# Designing a nanobody against a Flavobacteriaceae outer membrane efflux protein

Our target was an outer membrane efflux protein from Flavobacteriaceae, shown here in what may be a single domain: MRNAKVNLEAQKILKEQLLVSIVRDFNNAWDDYENKLSVYRLQEHNIKTAQNNFDRTEEQFKLGQINSIEFRQAQINLLNAELSRNQAKYLAKIAEMQMLQISGDLLNIEF

This was the starting nanobody, numbered sequentially along its chain: QVQLVESGGGLVQAGGSLRLSCAASGYTSGRTIMGWYRQAPGKERELVAGIVVDTGLAYYADSVKGRFTISRDNAKNTVYLQMNSLKPEDTAVYYCAAIVLRPLPSPYWGQGTQVTVSS

The two are predicted to dock like this:
């Protein structure tokens, strides 16, 4: 009886420590997700500006108003903006998946 | 204090559908996960599905994935469990729970609603 009671109390303490840890991790994952989503939304706005600038530069190139080096620089700027937006989207998806995984852990704890 | 009221349980034939509702009152000010659990006679309570209320991100137990869908209506503070393709082994009392994400959370439980699937 005495050893069984001590083991039960030890299991209770370990469960509480696990729960506190999982809640902390979930809140951190939630904060990370919100931050990543905010960056992605900003990059979606910024890519619209880069696309508009590229479209104007493409028309100037067709009219012979700029050379191929200038046109290539505009292409590179748009590709970099697209890469930044895509990276931000990918990072937000990773954060979302981490939040999902931790939510499953939290929901499966016996309270 | 959060109070949860389940509804929508009943008797249904295998292959049928039911929609459970969990209405929350007593408003929480914290980040919240809500979930559906079930307990069949002689068995332990098990998680069925969960949802992160503010984001809509949903979790499903493997046994119900593809058949059950959890959703929310934040305007009504209500979480739903749509149960399709029901099987006799889905027969249980279904409980709604809410977990407010403070450092040492405790769940709020509803009283449960009976779901019975006849063969």
């Amino acid at each position: 009886m005495r050893n069984a009671k001590v083991n039960l109390e030890a299991q209770k303490i370990l469960k509480e420590q696990l729960l506190v840890s999982i809640v902390r991790d979930f809140n951190n994952a939630w904060d990370d997700y919100e931050n990543k989503l905010s960056v992605y939304r900003l990059q979606e706005h910024n890519i619209k500006t880069a696309q508009n600038n590229f479209d104007r530069t493409e028309e100037q190139f067709k009219l012979g108003q700029i050379n191929s080096i200038e046109f290539r620089q505009a292409q590179i700027n748009l590709l970099n903006a697209e890469l930044s937006r895509n990276q931000a989207k990918y990072l937000a998806k990773i954060a979302e998946m981490q939040m999902l995984q931790i939510s499953g852990d939290l929901l499966n704890i016996e309270f | 204090q959060v109070q949860l009221v389940e509804s929508g349980g009943g008797l249904v034939q295998a292959g049928g559908s039911l929609r459970l509702s969990c209405a929350a009152s007593g408003y929480t000010s914290g980040r919240t996960i809500m979930g559906w659990y079930r307990q069949a006679p002689g068995k332990e309570r098990e998680l069925v599905a969960g949802i992160v209320v503010d984001t809509g991100l949903a979790y499903y137990a493997d046994s119900v994935k593809g058949r059950f869908t959890i959703s929310r209506d934040n305007a009504k503070n209500t979480v739903y469990l749509q149960m399709n393709s029901l099987k006799p082994e889905d027969t249980a009392v279904y409980y709604c729970a809410a977990i407010v994400l403070r450092p040492l959370p405790s769940p709020y439980w509803g009283q449960g609603t009976q779901v019975t699937v006849s063969s």

All structures and binding changes come from a prediction model's assessment of each variant's interface, not from measurement.

## Ile99 to Val and Pro107 to Ser

Let's begin in the nanobody's CDR3, with Ile99 to Val and Pro107 to Ser. This mutant underperformed the starting design, our first baseline, in silico. Both positions still touched the target's Phe111, but binder Tyr59 lost target Gly104, and binder Leu101 lost target Trp30. Smaller side chains may have covered Phe111 less well, though we couldn't separate the two substitutions.

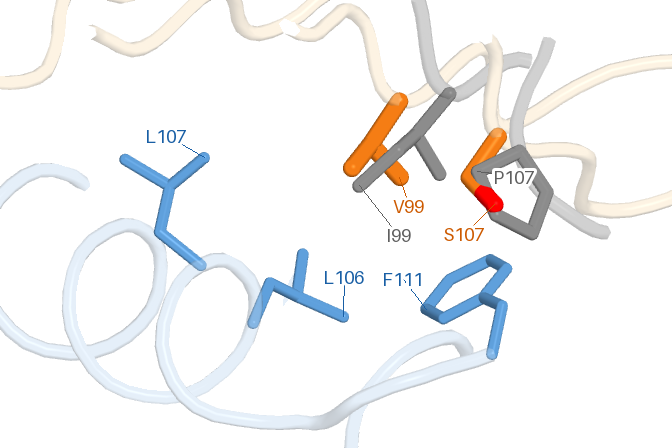
Ile99 to Val and Pro107 to Ser near target Leu106, Leu107 and Phe111, with old side chains gray, new ones orange and target residues blue. Here and below, any dashes link polar atoms that lie close in one sampled model; a bond that most other predictions lack is treated as absent in the text.

## Leu101 to Tyr

Changing Leu101 to Tyr, also in CDR3, was predicted to make binding worse. Leucine had rested against the target's Val23, Phe26 and Trp30; tyrosine kept the first two and exchanged Trp30 for Leu106. Nearby, binder Val52 lost target Phe26, while binder Thr55 gained target Tyr33. Perhaps the ring was too bulky for this hydrophobic spot.

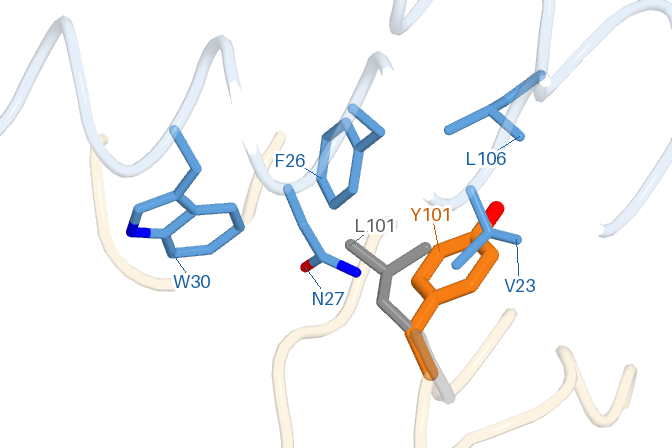
Leu101 to Tyr, with target Val23, Phe26, Asn27, Trp30 and Leu106.

## Ile33 to Gln and Leu104 to Met

Next came Ile33 to Gln in CDR1 and Leu104 to Met in CDR3. The mutant ranked far lower, and the model could not place it confidently on the target. Ile33 had nestled among the target's Phe26, Ser103, Leu106 and Leu107, whereas Leu104 only grazed the surface. A polar amide in that mostly oily patch was the likelier culprit, but it was never tested alone.

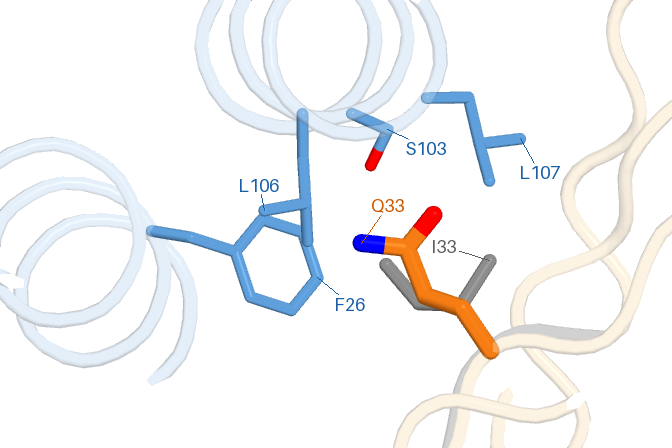
Ile33 to Gln, with target Phe26, Ser103, Leu106 and Leu107.

## Gly30 to Ser and Pro107 to Leu

With Gly30 to Ser in CDR1 and Pro107 to Leu in CDR3, we had a mutant expected to be a weaker binder. Position 30 made no consistent contact either way, and leucine met the target's Phe111 as proline had. Binder Ile99 gained target Leu106 and Leu107, while binder Leu101 lost target Trp30. Those mixed changes offered no clear explanation.

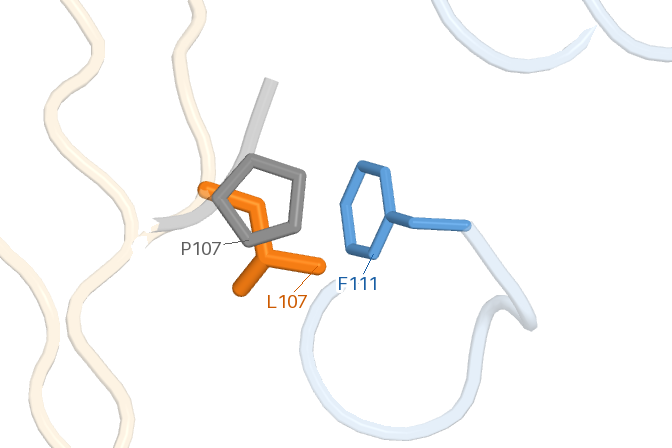
Pro107 to Leu beside target Phe111.

## Asp54 to Tyr and Leu101 to Ile

The pairing of Asp54 to Tyr in CDR2 with Leu101 to Ile in CDR3 outperformed the baseline in silico. Both positions lost their contact with the target's Trp30: Tyr54 found no steady partner, and Ile101 kept Val23 and Phe26. Binder Ile99 gained target Leu107 and binder Leu104 gained target Leu19, while binder Arg31 lost its salt bridge to target Glu34.

Removing a negative charge near the target's acidic Asp31 and Glu34 may have helped, or isoleucine may have let CDR3 settle better. Neither could take the credit alone, and both went into the new baseline.

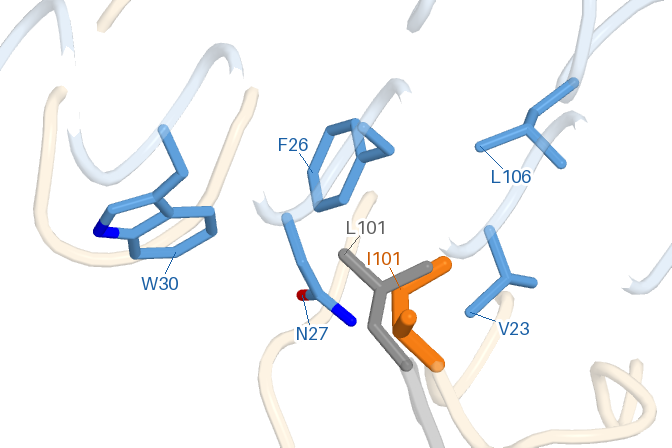
Leu101 to Ile, with target Val23, Phe26, Asn27, Trp30 and Leu106.

## Thr55 to Phe

Staying in CDR2, Thr55 to Phe was predicted to bind better. Threonine had touched the target's Trp30, Tyr33 and Met99. Phenylalanine kept the two aromatic partners and reached Glu34 and Leu37 in place of Met99. Binder Tyr54 now formed a hydrogen bond with target Glu34, although binder Arg31 lost one to the backbone of target Asn27. The broad ring probably covered this aromatic stretch of helix more fully, and Phe55 joined the baseline.

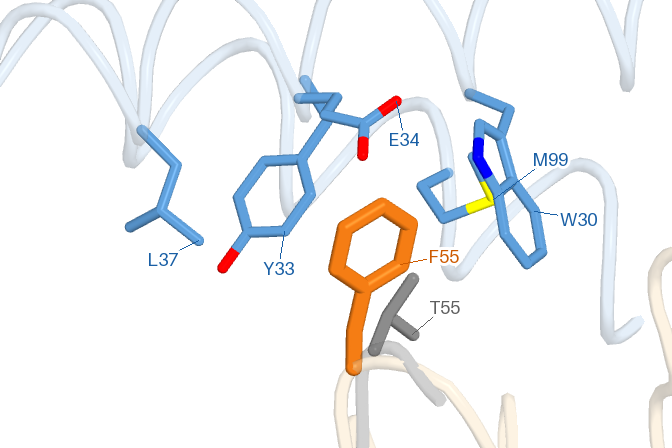
Thr55 to Phe, with target Trp30, Tyr33, Glu34, Leu37 and Met99.

## Leu104 to Glu

Back in CDR3, Leu104 to Glu ranked about level with the baseline. Leucine had been leaning on the target's Glu16, and glutamate made no lasting contact. Losing that packing and adding a charge had little effect, suggesting that this position contributed little. The baseline kept leucine.

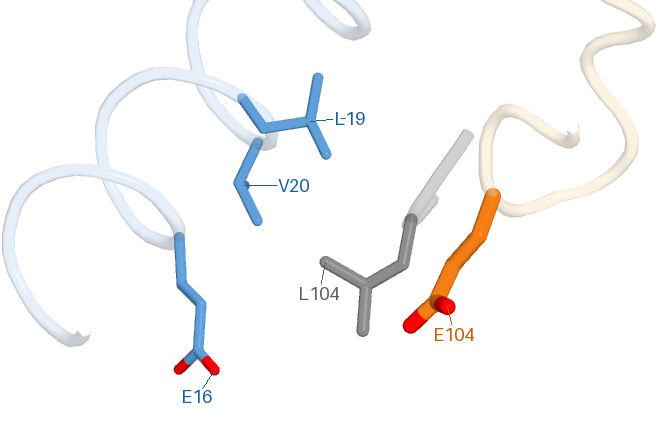
Leu104 to Glu, with target Glu16, Leu19 and Val20.

## Val52 to Arg

Val52 to Arg, in CDR2, was expected to be a much weaker binder. Valine had sat against the target's Trp30, and with arginine the model found no reliable arrangement of the complex. A long, charged side chain plausibly had no room where a compact hydrophobic one had fitted.

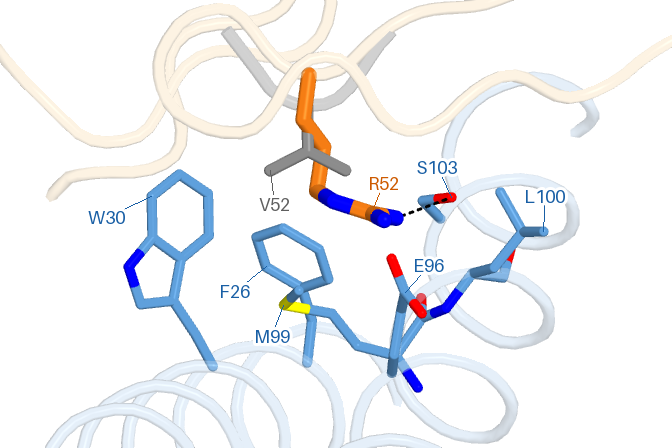
Val52 to Arg, with target Phe26, Trp30, Glu96, Met99, Leu100 and Ser103.

## Pro105 to Val

Predicted binding was essentially unchanged by Pro105 to Val in CDR3. Valine touched the same target residues, Val23 and Phe111. Another small nonpolar side chain apparently served as well as proline's ring, and the baseline stayed as it was.

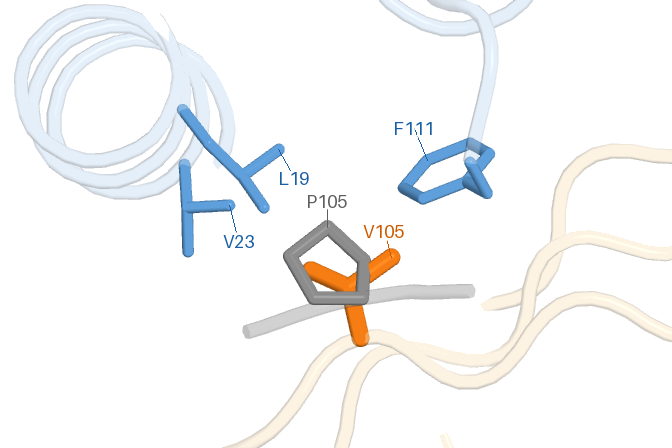
Pro105 to Val, with target Leu19, Val23 and Phe111.

## Val52 to Phe

Returning to CDR2, Val52 to Phe underperformed by a wide margin in silico. Now, the ring did find more partners, adding the target's Phe26, Met99 and Ser103 to Trp30, and neighboring binder residues gained contacts too. But binder Ile33 came away from target Ser103, Leu106 and Leu107. Taken with the arginine mutant, this suggested a size limit at position 52, where extra bulk may have pried a neighbor off the target.

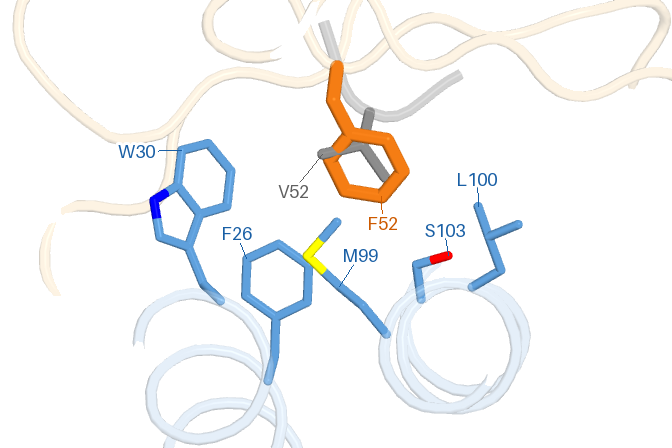
Val52 to Phe, with target Phe26, Trp30, Met99, Leu100 and Ser103.

## Tyr54 to Leu and Leu57 to Pro

Two CDR2 substitutions, Tyr54 to Leu and Leu57 to Pro, together ranked lower. Leu54 still lay against the target's Trp30 but had no hydroxyl to bond with Glu34. Pro57 kept target Tyr33, Glu96 and Leu100 and lost Met99. Either loss could have mattered, as could proline's constraint on the backbone, and binder Arg31's recovered hydrogen bond to target Asn27 did not compensate.

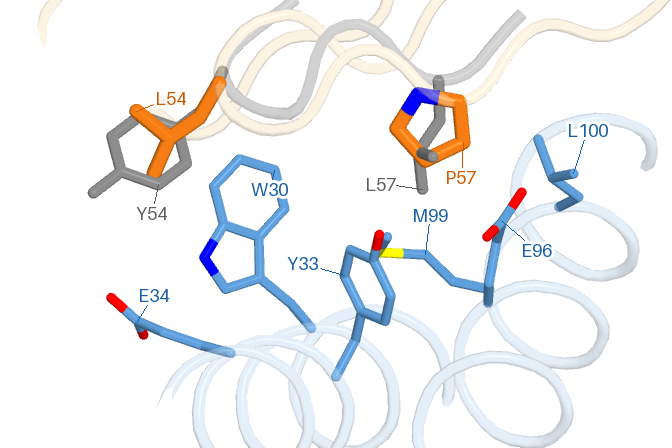
Tyr54 to Leu and Leu57 to Pro, with target Trp30, Tyr33, Glu34, Glu96, Met99 and Leu100.

## Pro107 to His

Pro107 to His, in CDR3, performed much like the baseline in silico and was not kept. Histidine rested on the target's Phe111, as proline, serine and leucine all had. So proline did not seem essential, and the earlier setbacks involving this position may have owed something to their partner substitutions.

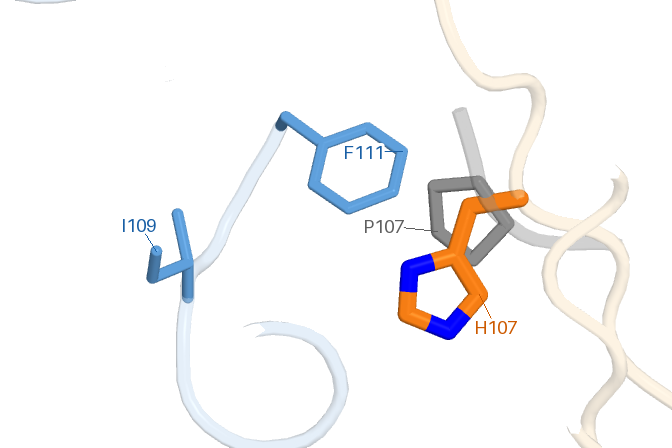
Pro107 to His, with target Ile109 and Phe111.

## Ile33 to Tyr and Phe55 to Tyr

Combining Ile33 to Tyr in CDR1 with Phe55 to Tyr in CDR2 gave a mutant predicted to bind far worse. No trustworthy complex emerged, so we had no new contacts to read. Position 55 gained only a hydroxyl, whereas position 33 had to fit a whole ring among the target's Phe26, Ser103, Leu106 and Leu107. As with glutamine, suspicion fell on the loss of Ile33, without proof.

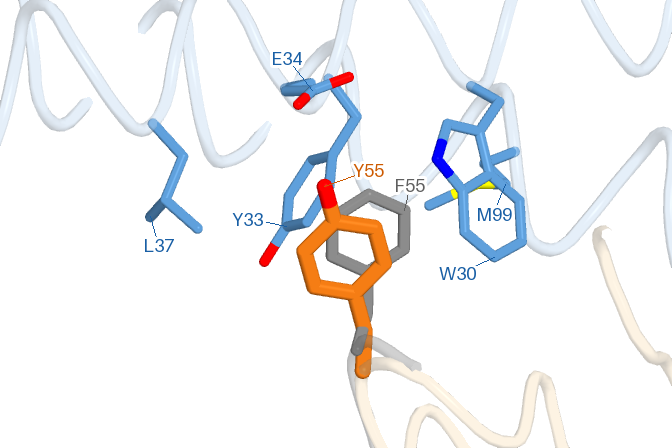
Phe55 to Tyr, with target Trp30, Tyr33, Glu34, Leu37 and Met99.

## Arg102 to Lys

Swapping Arg102 to Lys in CDR3 left the ranking about the same. Both side chains carried a positive charge, and both merely brushed the target's Val23. There was presumably little to gain or lose, and arginine stayed.

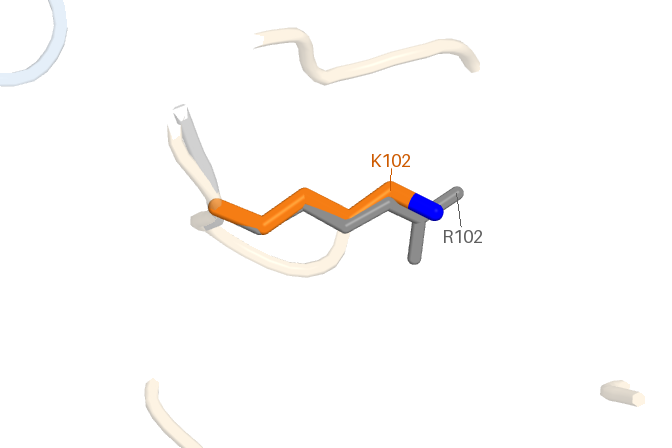
Arg102 to Lys, with no target residue close enough to be drawn.

## Gly35 to Asn

At the end of CDR1, Gly35 to Asn was expected to be a weaker binder. Glycine had scarcely reached the target's Leu107, and asparagine pressed against it. Meanwhile binder Ile33 lost target Leu106 and Leu107, and the framework's Tyr37 lost its hydrogen bond to that Leu107's backbone. Glycine may have been leaving space that the target needed.

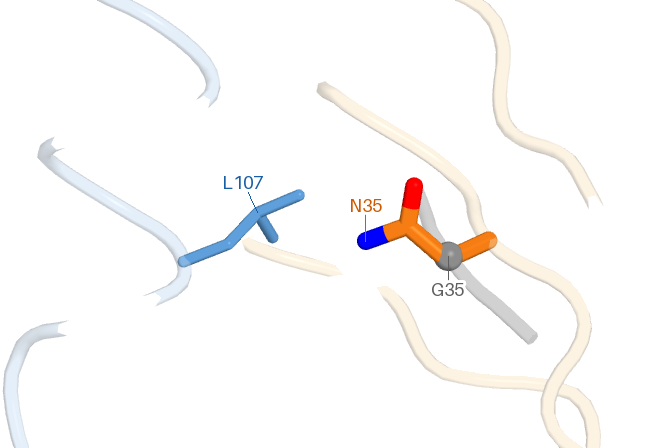
Gly35 to Asn beside target Leu107.

## Gly50 to Tyr

In CDR2, Gly50 to Tyr ranked higher than the baseline. This glycine had also been at the fringe of the target's Leu107. Tyrosine lay against target Ser103, Gly104 and Leu107 and formed hydrogen bonds to the backbone of Leu100 and Gly104. It probably filled an open space, with the target's glycine leaving the helix backbone accessible.

The surroundings shifted as well. Binder Tyr37 and Leu47 let go of target Leu107; target Phe111 exchanged binder Pro105 for Tyr37 and Ala97; and binder Ile99 reached target Glu110. Tyr50 was carried into the baseline.

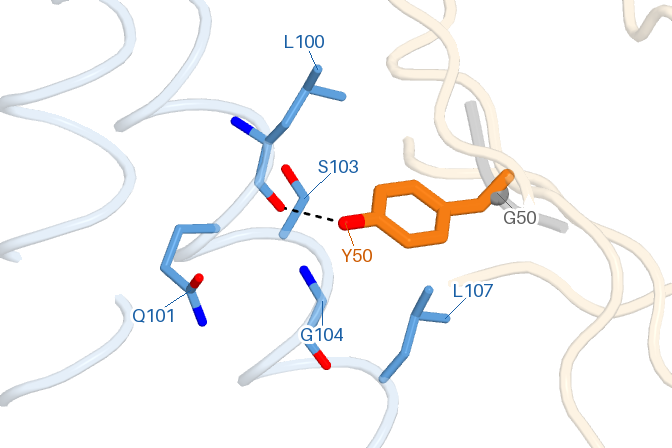
Gly50 to Tyr, with target Leu100, Gln101, Ser103, Gly104 and Leu107.

## Leu57 to Tyr and Tyr108 to Val

Leu57 to Tyr in CDR2, together with Tyr108 to Val in CDR3, underperformed heavily in silico. Tyr57 added a hydrogen bond to the target's Tyr33 and kept Glu96 and Leu100, but lost Met99, just as proline had. Position 108 hardly touched target Phe111 before or after. Leucine may have fitted better at 57, but the contacts did not account for so large a drop, and either substitution could have been responsible.

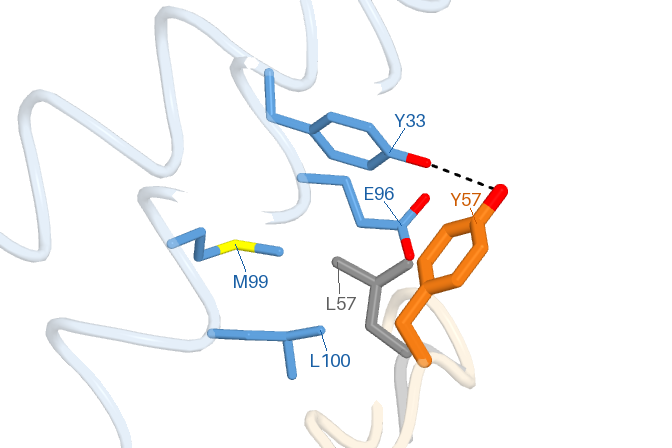
Leu57 to Tyr, with target Tyr33, Glu96, Met99 and Leu100.

## Arg31 to Ile and Val52 to Tyr

A mutant carrying Arg31 to Ile in CDR1 and Val52 to Tyr in CDR2 was predicted to bind much worse. The model could not settle on a convincing complex. Arg31 had lain against the target's Phe26 and Trp30, with a hydrogen bond to Asn27 and a salt bridge to Asp31, and isoleucine's side chain could supply neither polar link. Tyrosine also brought bulk back to position 52, which might have been enough by itself.

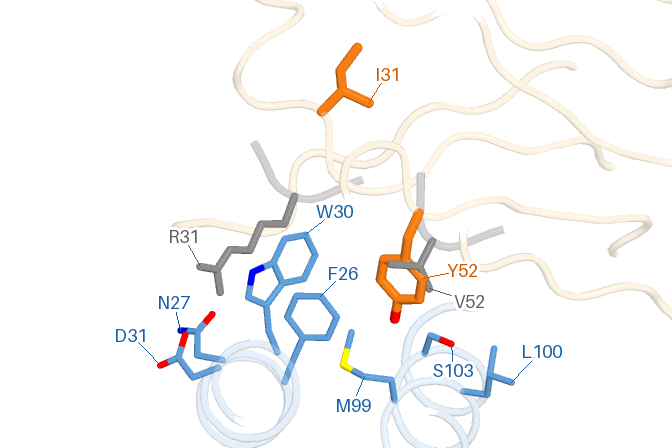
Arg31 to Ile and Val52 to Tyr, with target Phe26, Asn27, Trp30, Asp31, Met99, Leu100 and Ser103.

## The resulting design

The best design carried Gly50 to Tyr, Asp54 to Tyr, Thr55 to Phe and Leu101 to Ile. It ranked far higher than the starting nanobody, with a confidently modelled interface.

Here was its sequence: QVQLVESGGGLVQAGGSLRLSCAASGYTSGRTIMGWYRQAPGKERELVAYIVVYFGLAYYADSVKGRFTISRDNAKNTVYLQMNSLKPEDTAVYYCAAIVIRPLPSPYWGQGTQVTVSS

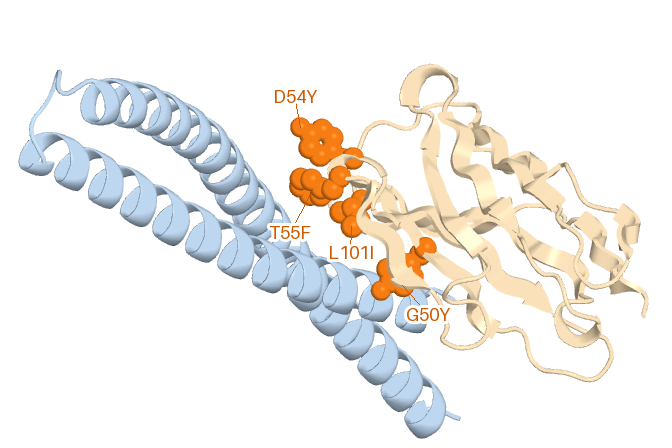
The final complex, with the target pale blue, the binder pale orange and the side chains that differ from the start as orange spheres.

## What this target wants from a binder

So what did the predictions favor? Mainly, they favored hydrophobic coverage of the target's helices, with aromatic rings where there was room. In the binder, that meant Phe55 against target Trp30 and Tyr33, Tyr54 bonding to target Glu34, and Tyr50 reaching the backbone of target Leu100 and Gly104. Binder Arg31 supplied a positive partner for target Asp31.

Elsewhere they favored aliphatic side chains: binder Val52 on target Trp30, Ile33 among target Phe26, Leu106 and Leu107, Leu57 on target Met99 and Leu100, and Ile101 on target Phe26. Binder Ile99 and its neighbors surrounded target Phe111. The cases for Arg31, Ile33, Tyr54, Leu57, Ile99 and Ile101 rested on contacts and paired substitutions, so they were less certain. Binder positions 102, 104, 105 and 107 each tolerated a single substitution.

The things to avoid, by these predictions, were a large side chain at binder position 52, asparagine in place of Gly35, tyrosine at 101 and, probably, a polar or bulky replacement for Ile33. New contacts were a poor bargain when they came with Ile33 losing its hold on the target.